The target is large ribosomal subunit protein uL29 from the Parcubacteria group.

Target sequence: MDFQDISKKSKEDLQTLLSEQREELRELRFKLAANQLKSVRKVRVARNTIARIQTRLKQMQSEETTTA

Starting nanobody, numbered sequentially along its chain: QVQLQESGGGLVQAGGSLRLSCAASGHSVSSYAFGWFRQAPGKEREFVGAILRRSGFTSYADSVKDRFTISRDNAKNTVYLEMNNLKPEDTAVYYCAADEIGPGGDYRPEDFDYWGQGTQVTVSS

Modelled complex:
Amino acid sequence: MDFQDISKKSKEDLQTLLSEQREELRELRFKLAANQLKSVRKVRVARNTIARIQTRLKQMQSEETTTA
Amino acid sequence: QVQLQESGGGLVQAGGSLRLSCAASGHSVSSYAFGWFRQAPGKEREFVGAILRRSGFTSYADSVKDRFTISRDNAKNTVYLEMNNLKPEDTAVYYCAADEIGPGGDYRPEDFDYWGQGTQVTVSS
Repeated sequence: MDFQDISKKSKEDLQTLLSEQREELRELRFKLAANQLKSVRKVRVARNTIARIQTRLKQMQSEETTTA
Repeated sequence: QVQLQESGGGLVQAGGSLRLSCAASGHSVSSYAFGWFRQAPGKEREFVGAILRRSGFTSYADSVKDRFTISRDNAKNTVYLEMNNLKPEDTAVYYCAADEIGPGGDYRPEDFDYWGQGTQVTVSS
């Protein structure tokens, strides 16, 4: 999920996506610890996607405060 | 192990539409993230779009955004790629791919464990 896709999503959709990515990251970490993960870069990608979602959610919270 | 078979490719005029199917067997499509990739002659496979296994959210390469749509039919155990307003540069072999754990971005072919055999799409001017 690139930045522009994230920037266009609603708060509710971002929260759903965040929850999904956290579950996916947990599963990736289990596989990595068991030497069953072929693509280790998936861990980095999941962490980066989570961080981008969290940044966007924080930005939206700041925007709500400014307009209120 | 999931097995994937693409179909629906062919020759189409520029501006036309085509729907590709990716039929899955062995396992439910709901257990996988799916990606569509394409490969033109002399080029590496490039990402077209993906659908996440849990949420069903989709993402697309910039070159196909707003023209291509991915959907999933659990009853038919099939993933679709609907392609509209096709251009000659869309000519390629299209592959569907599946991954048990699909991170939400920066998709590359090595991230997917299971692949179909591909279907040719040719867009004439």

All structures and outcomes here are computed predictions, plausible but untested by experiment.

## Position 104

What happens when the nanobody's CDR3 loop changes glycine 104 to alanine? The candidate comes out ahead in the prediction and becomes the best design so far. Ala104 keeps its backbone hydrogen bonds to the target's Gln21 and Thr49, and trades the one to Met1 for packing against that residue. Nearby, the binder's Ile101 gains a backbone hydrogen bond to the target's Lys42. The added methyl group may fill a small gap and steady the loop.

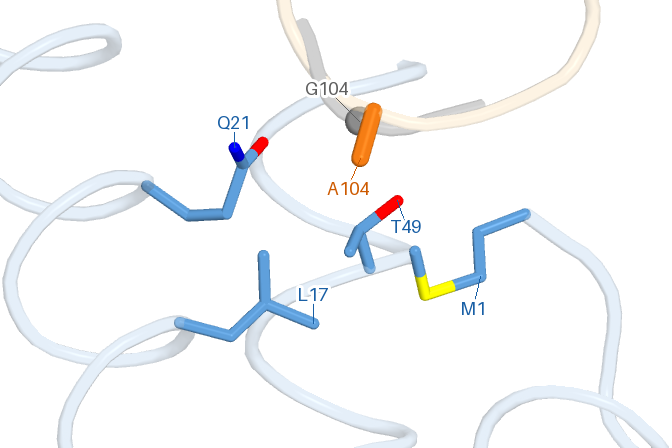
Glycine 104 to alanine, with the old side chain in gray, the new one in orange, and the target's Met1, Leu17, Gln21 and Thr49 in blue. Here and below, any dashes link polar atoms that lie close in one sampled model; the text follows the consensus of the predictions, so the two can differ.

## Positions 103 and 106

How do proline 103 to phenylalanine and aspartate 106 to serine fare together in CDR3? They come out behind in the prediction. Phe103 retains proline's contacts with the target's Lys42 and Val45 but loses Leu28 and Ala46. Neutral Ser106 keeps a backbone hydrogen bond to the target's Arg41 but cannot supply the salt bridge. Either loss could be responsible.

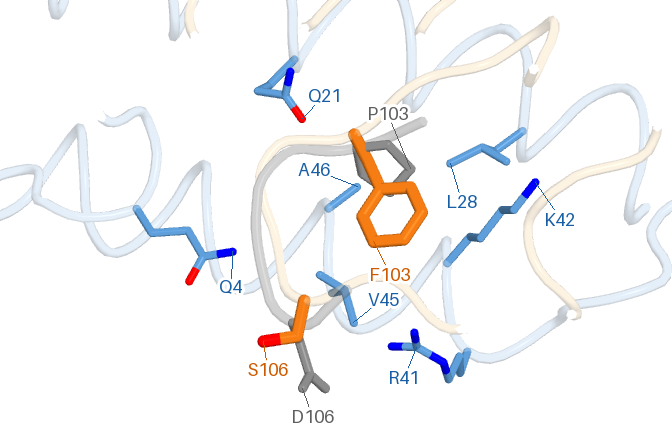
Proline 103 to phenylalanine and aspartate 106 to serine, near the target's Leu28, Arg41, Lys42, Val45 and Ala46.

## Positions 106 and 113

What about aspartate 106 to glycine with aspartate 113 to asparagine, both in CDR3? The prediction puts this pair behind. Gly106 lets go of the target's Arg41 entirely, and Asn113 loses a salt bridge to the target's Lys38. Removing negative charge opposite these basic residues is a likely cost, though the mutations' shares are unknown.

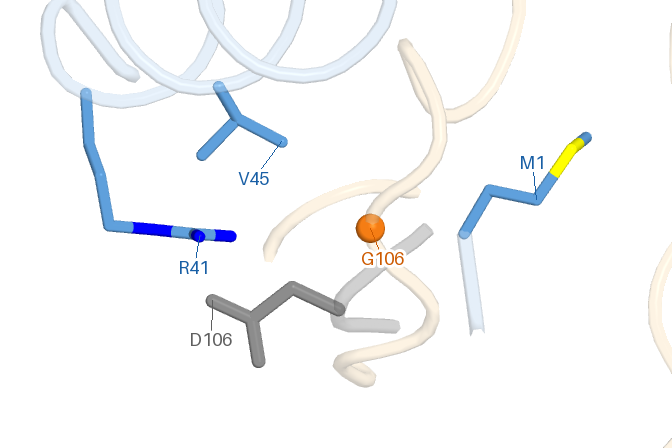
Aspartate 106 to glycine, with the target's Met1, Arg41 and Val45.

## Position 113

And aspartate 113 to tyrosine on its own? The candidate comes out about level and is not kept. Tyr113 rests against the target's Lys38 in place of the salt bridge. That charge pair seems replaceable, which hints that position 106 mattered more in the previous candidate.

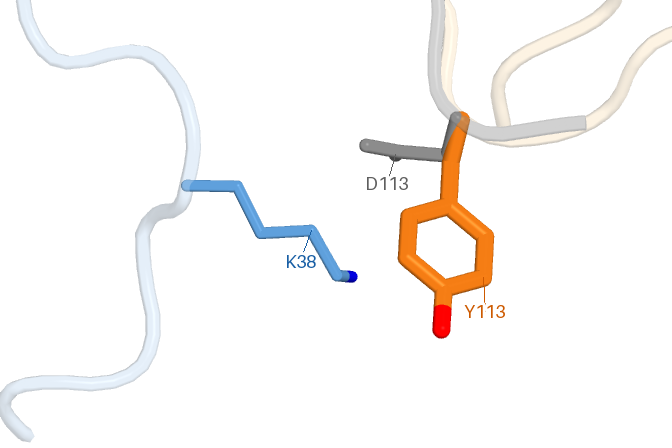
Aspartate 113 to tyrosine, beside the target's Lys38.

## Position 57

What does phenylalanine 57 to lysine do in CDR2? It falls behind in the prediction. Phe57 lies against the target's Asp13, Thr16 and Leu17. Lysine still reaches all of them and forms a salt bridge with Asp13, but a flexible, charged chain probably covers this partly hydrophobic patch less well than a flat ring.

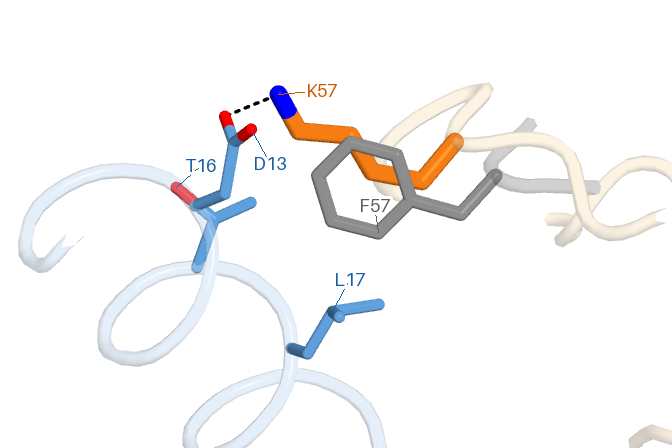
Phenylalanine 57 to lysine, with the target's Asp13, Thr16 and Leu17.

## Positions 29 and 102

How does the design respond to valine 29 to isoleucine in CDR1 plus glycine 102 to isoleucine in CDR3? It comes out ahead, and both mutations are carried forward. Residue 29 has no stable target contact before or after. Gly102 only grazes the target's Glu24, and Ile102 adds just a light touch on Lys42. The contacts do not explain the gain, although either branched side chain might help shape its loop.

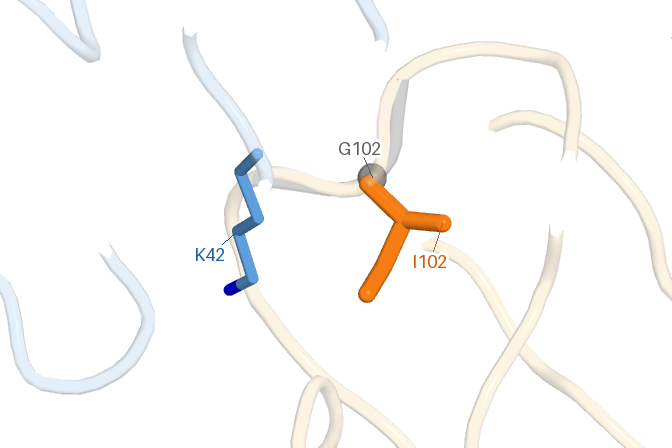
Glycine 102 to isoleucine, near the target's Lys42.

## Positions 101 and 111

Where do isoleucine 101 to tyrosine and aspartate 111 to glutamate leave CDR3? The candidate lands far behind in the prediction. Ile101 lies across the target's Glu24, Glu27, Leu28 and Lys31, whereas tyrosine leaves Glu27 and Lys31 for Gln21, Lys42 and Ala46. Glu111 gains a salt bridge to the target's Lys42 but loses the hydrogen bond to Ser39. The whole binder shifts, suggesting that one or both larger side chains do not fit the original arrangement.

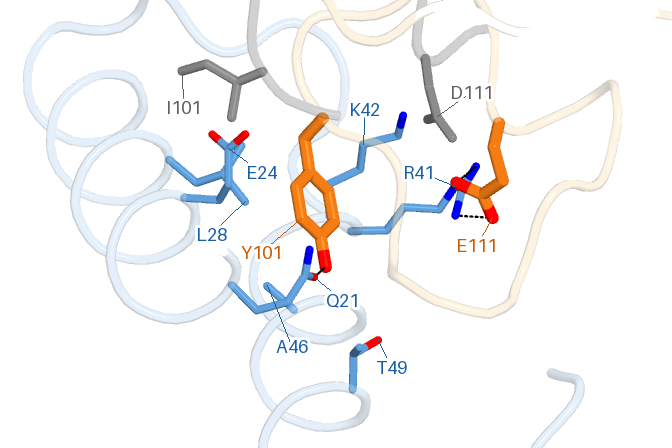
Isoleucine 101 to tyrosine and aspartate 111 to glutamate, with the target's Gln21, Glu24, Leu28, Arg41, Lys42 and Ala46.

## Position 52

What comes of leucine 52 to phenylalanine in CDR2? The prediction places it far behind. The ring keeps leucine's contact with the target's Glu20 and adds Leu17, but the binder's neighboring Arg53 and Arg54 both lose their salt bridges to the target's Glu24. The extra bulk may nudge the loop out of position.

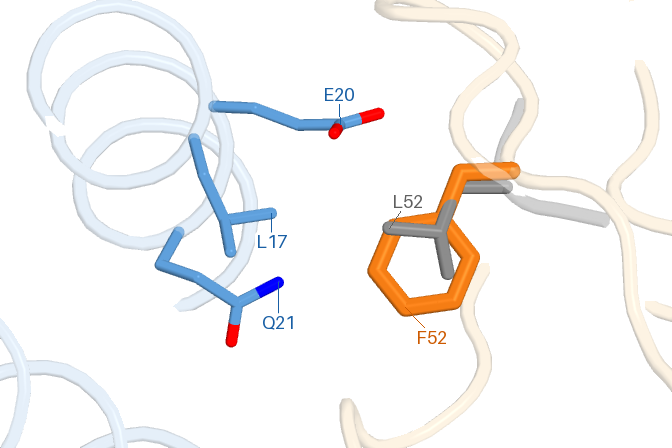
Leucine 52 to phenylalanine, with the target's Leu17, Glu20 and Gln21.

## Position 110

Does glutamate 110 to glutamine in CDR3 make a difference? The result is roughly a tie, so glutamate stays. Glu110 only brushes the target's Ser39, while Gln110 leans on Arg41. The negative charge here appears to contribute little.

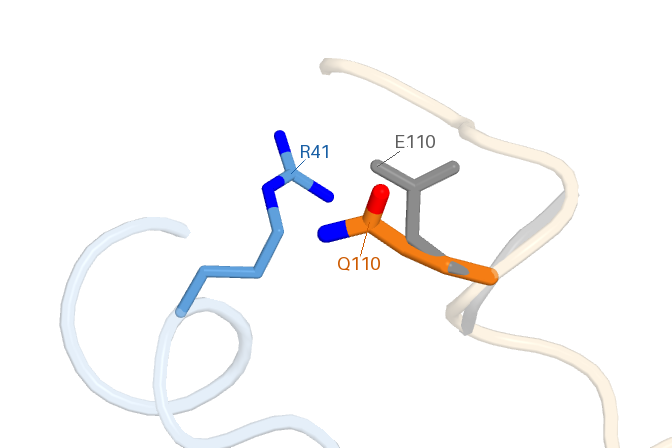
Glutamate 110 to glutamine, beside the target's Arg41.

## Position 105

What follows from glycine 105 to alanine in CDR3? This candidate comes out behind. Gly105 makes only faint contact with the target's Met1 and Val45, and alanine settles against Met1. Meanwhile, the binder's Arg53, Ile101 and Pro103 lose contact with the target's Glu24, Lys31 and Ala46, respectively. The loop may need glycine's small size or backbone freedom here.

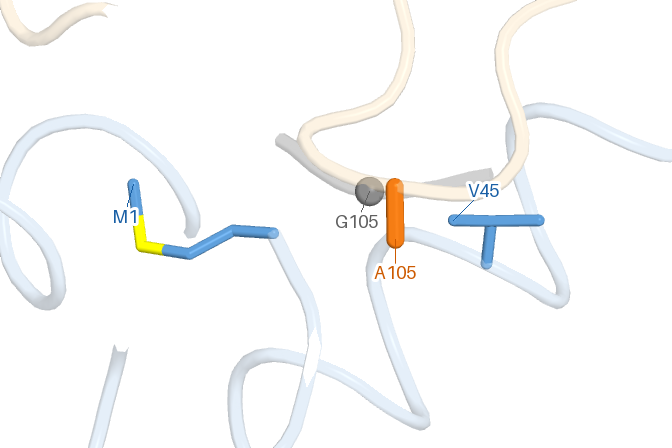
Glycine 105 to alanine, with the target's Met1 and Val45.

## Positions 57 and 105

How about phenylalanine 57 to leucine together with glycine 105 to leucine? The pair ends up far behind in the prediction. Leu57 loses the target's Asp13, while Leu105 reaches the target's Ile6, Thr49 and Ile53. The binder shifts, and its Ala104 comes away from the target's Met1. Crowding at 105 would fit the alanine result, but losing the ring at 57 may also contribute.

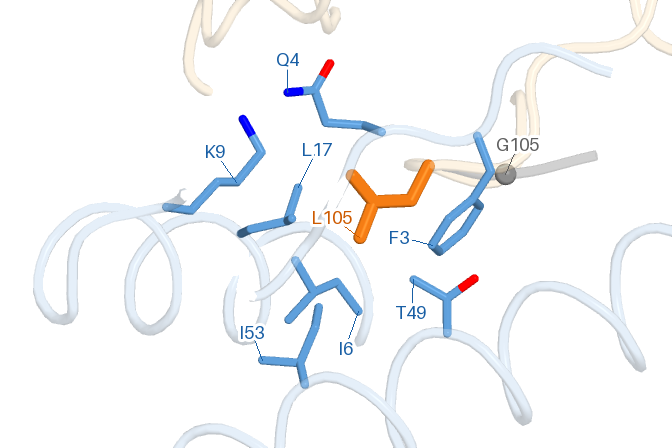
Glycine 105 to leucine, with the target's Ile6, Leu17, Thr49 and Ile53.

## Positions 57 and 59

What if CDR2 takes phenylalanine 57 to tyrosine and serine 59 to aspartate? The candidate comes out behind. Tyr57 keeps the target's Leu17 but exchanges Asp13 and Thr16 for Met1 and Lys9. Ser59 hardly contacts the target, whereas Asp59 puts a negative charge near the target's Asp5. Repulsion, the ring's altered contacts, or both could explain the setback.

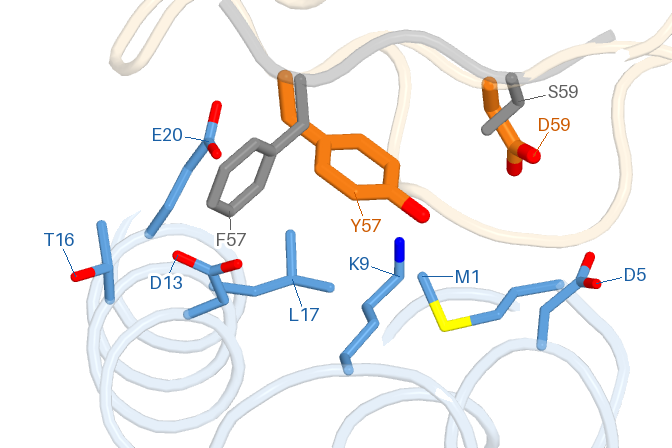
Phenylalanine 57 to tyrosine and serine 59 to aspartate, with the target's Met1, Asp5, Lys9, Asp13, Thr16 and Leu17.

## Position 105 with an aromatic ring

How does glycine 105 to tryptophan fare alone? It finishes far behind in the prediction. Where glycine hardly reached the target, tryptophan spreads over Met1, Ile6, Leu17, Thr49 and Ile53, and the binder's Ala104 again loses the target's Met1. Even with hydrophobic partners available, a side chain here seems to disturb the loop's fit.

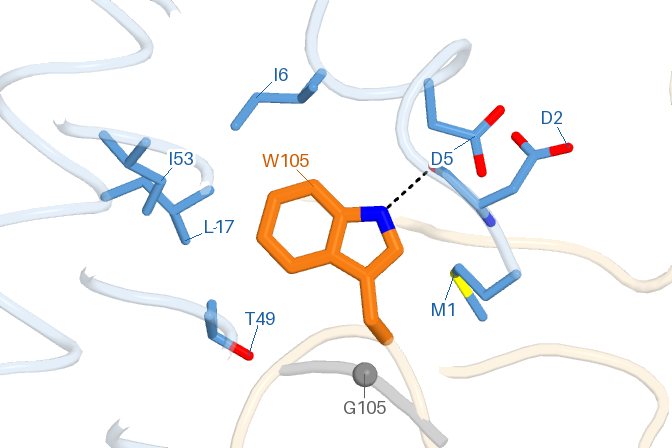
Glycine 105 to tryptophan, among the target's Met1, Ile6, Leu17, Thr49 and Ile53.

## Positions 52 and 102

What happens when leucine 52 to phenylalanine is paired with isoleucine 102 to leucine? The combination comes out far behind. Phe52 now only skims the target's Met1 and Glu20, and Leu102 loses isoleucine's light contact with the target's Lys42. Phe52 alone produced a similar drop, so it is the likelier cause.

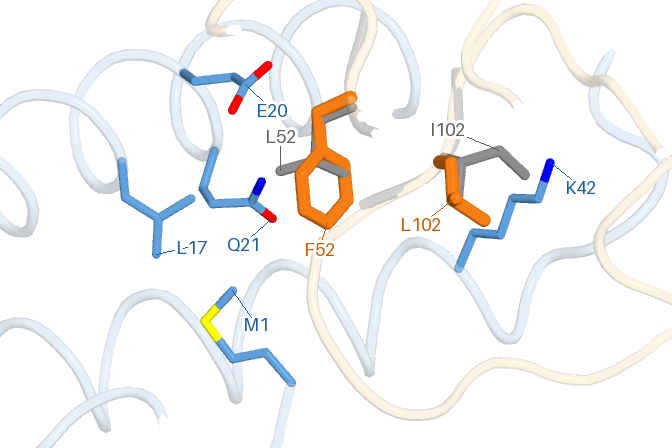
Leucine 52 to phenylalanine and isoleucine 102 to leucine, with the target's Met1, Leu17, Glu20, Gln21 and Lys42.

## Positions 55 and 57

How do serine 55 to threonine and phenylalanine 57 to threonine work out in CDR2? The prediction puts them behind. Thr55 preserves serine's hydrogen bonds to the target's Glu20 and adds packing against Thr16 and Glu20. Thr57 keeps only Leu17 from the target patch that phenylalanine covered. That reduced coverage is the more plausible cost, though neither mutation is tried alone.

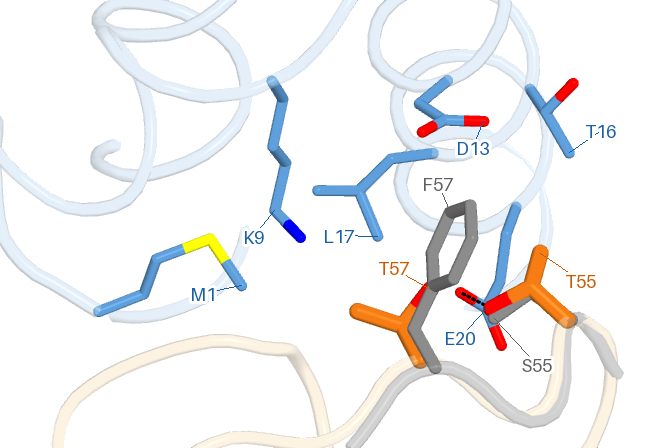
Serine 55 to threonine and phenylalanine 57 to threonine, with the target's Asp13, Thr16, Leu17 and Glu20.

## Positions 55 and 101

What is the effect of serine 55 to histidine with isoleucine 101 to leucine? This candidate comes out ahead and becomes the best design so far. His55 gives up serine's side-chain hydrogen bond to the target's Glu20, keeps the backbone one, and rests against Thr16. Leu101 retains all of isoleucine's partners.

Around them, the binder's Phe57 takes over from Leu52 in contacting the target's Glu20, and the backbones of its Ile102 and Gly105 gain hydrogen bonds to the target's Glu24 and Met1, respectively. Both loops may sit more snugly, but the credit cannot be divided.

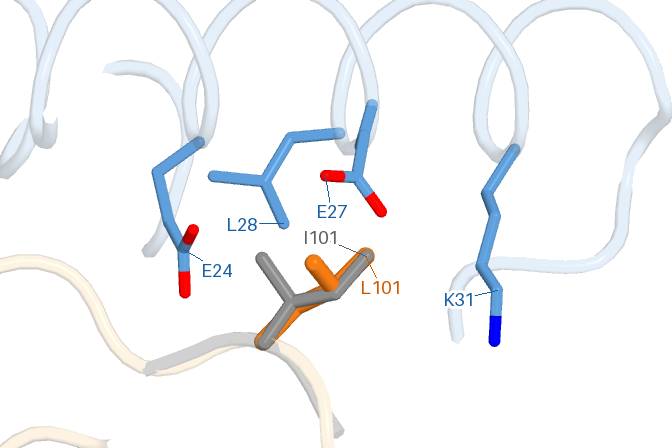
Isoleucine 101 to leucine, with the target's Glu24, Glu27, Leu28 and Lys31.

## Positions 102 and 110

What do isoleucine 102 to arginine and glutamate 110 to histidine bring to CDR3? They leave the candidate far behind in the prediction. Arg102 loses the backbone hydrogen bond to the target's Glu24 and sets a positive charge near Arg41 and Lys42. His110 drops the contact that Glu110 by now makes with the target's Arg41. Since glutamine was tolerated at 110, repulsion from Arg102 is the stronger suspect, though histidine may add to the cost.

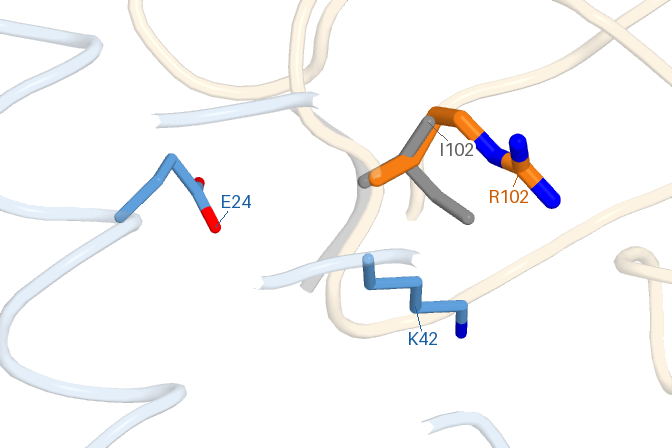
Isoleucine 102 to arginine, with the target's Glu24 and Lys42.

## What the target wants

The best design overall combines valine 29 to isoleucine, serine 55 to histidine, isoleucine 101 to leucine, glycine 102 to isoleucine and glycine 104 to alanine. It comes out far ahead of the starting nanobody, with a confidently predicted interface.

Final sequence: QVQLQESGGGLVQAGGSLRLSCAASGHSISSYAFGWFRQAPGKEREFVGAILRRHGFTSYADSVKDRFTISRDNAKNTVYLEMNNLKPEDTAVYYCAADELIPAGDYRPEDFDYWGQGTQVTVSS

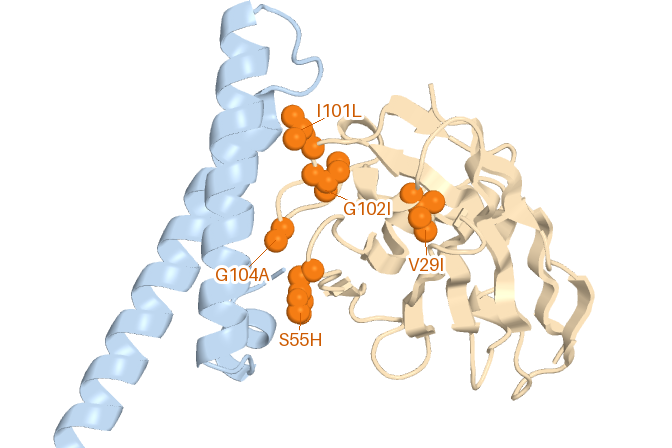
The final complex, with the target in pale blue, the binder in pale orange, and side chains that differ from the start as orange spheres.

The predictions favor a binder that matches the target's charged regions. In CDR2, Arg53 and Arg54 meet the target's acidic Glu23, Glu24 and Glu27. In CDR3, Asp99, Glu100, Asp106 and Asp111 meet the target's basic Lys31, Arg41 and Lys42. Several of these are never varied, so their importance is inferred from contacts. The binder's positions 110 and 113 tolerate at least some neutral replacements.

For packing, the predictions favor modest side chains in CDR3: leucine at 101 across the target's helix from Glu24 to Lys31, isoleucine at 102, proline at 103, alanine at 104 against the target's Met1, and glycine at 105. In CDR2, they favor phenylalanine at 57 over the target's Asp13, Thr16 and Leu17, with histidine at 55 and leucine at 52.

The clearest things to avoid are a side chain at 105, phenylalanine at 52 and lysine at 57. Paired mutations also caution against aromatic rings at 101 or 103, removing the acid at 106, and placing like charges near the target's Asp5, Arg41 or Lys42. On this target, extra contacts seem worthwhile only when both loops keep their fit.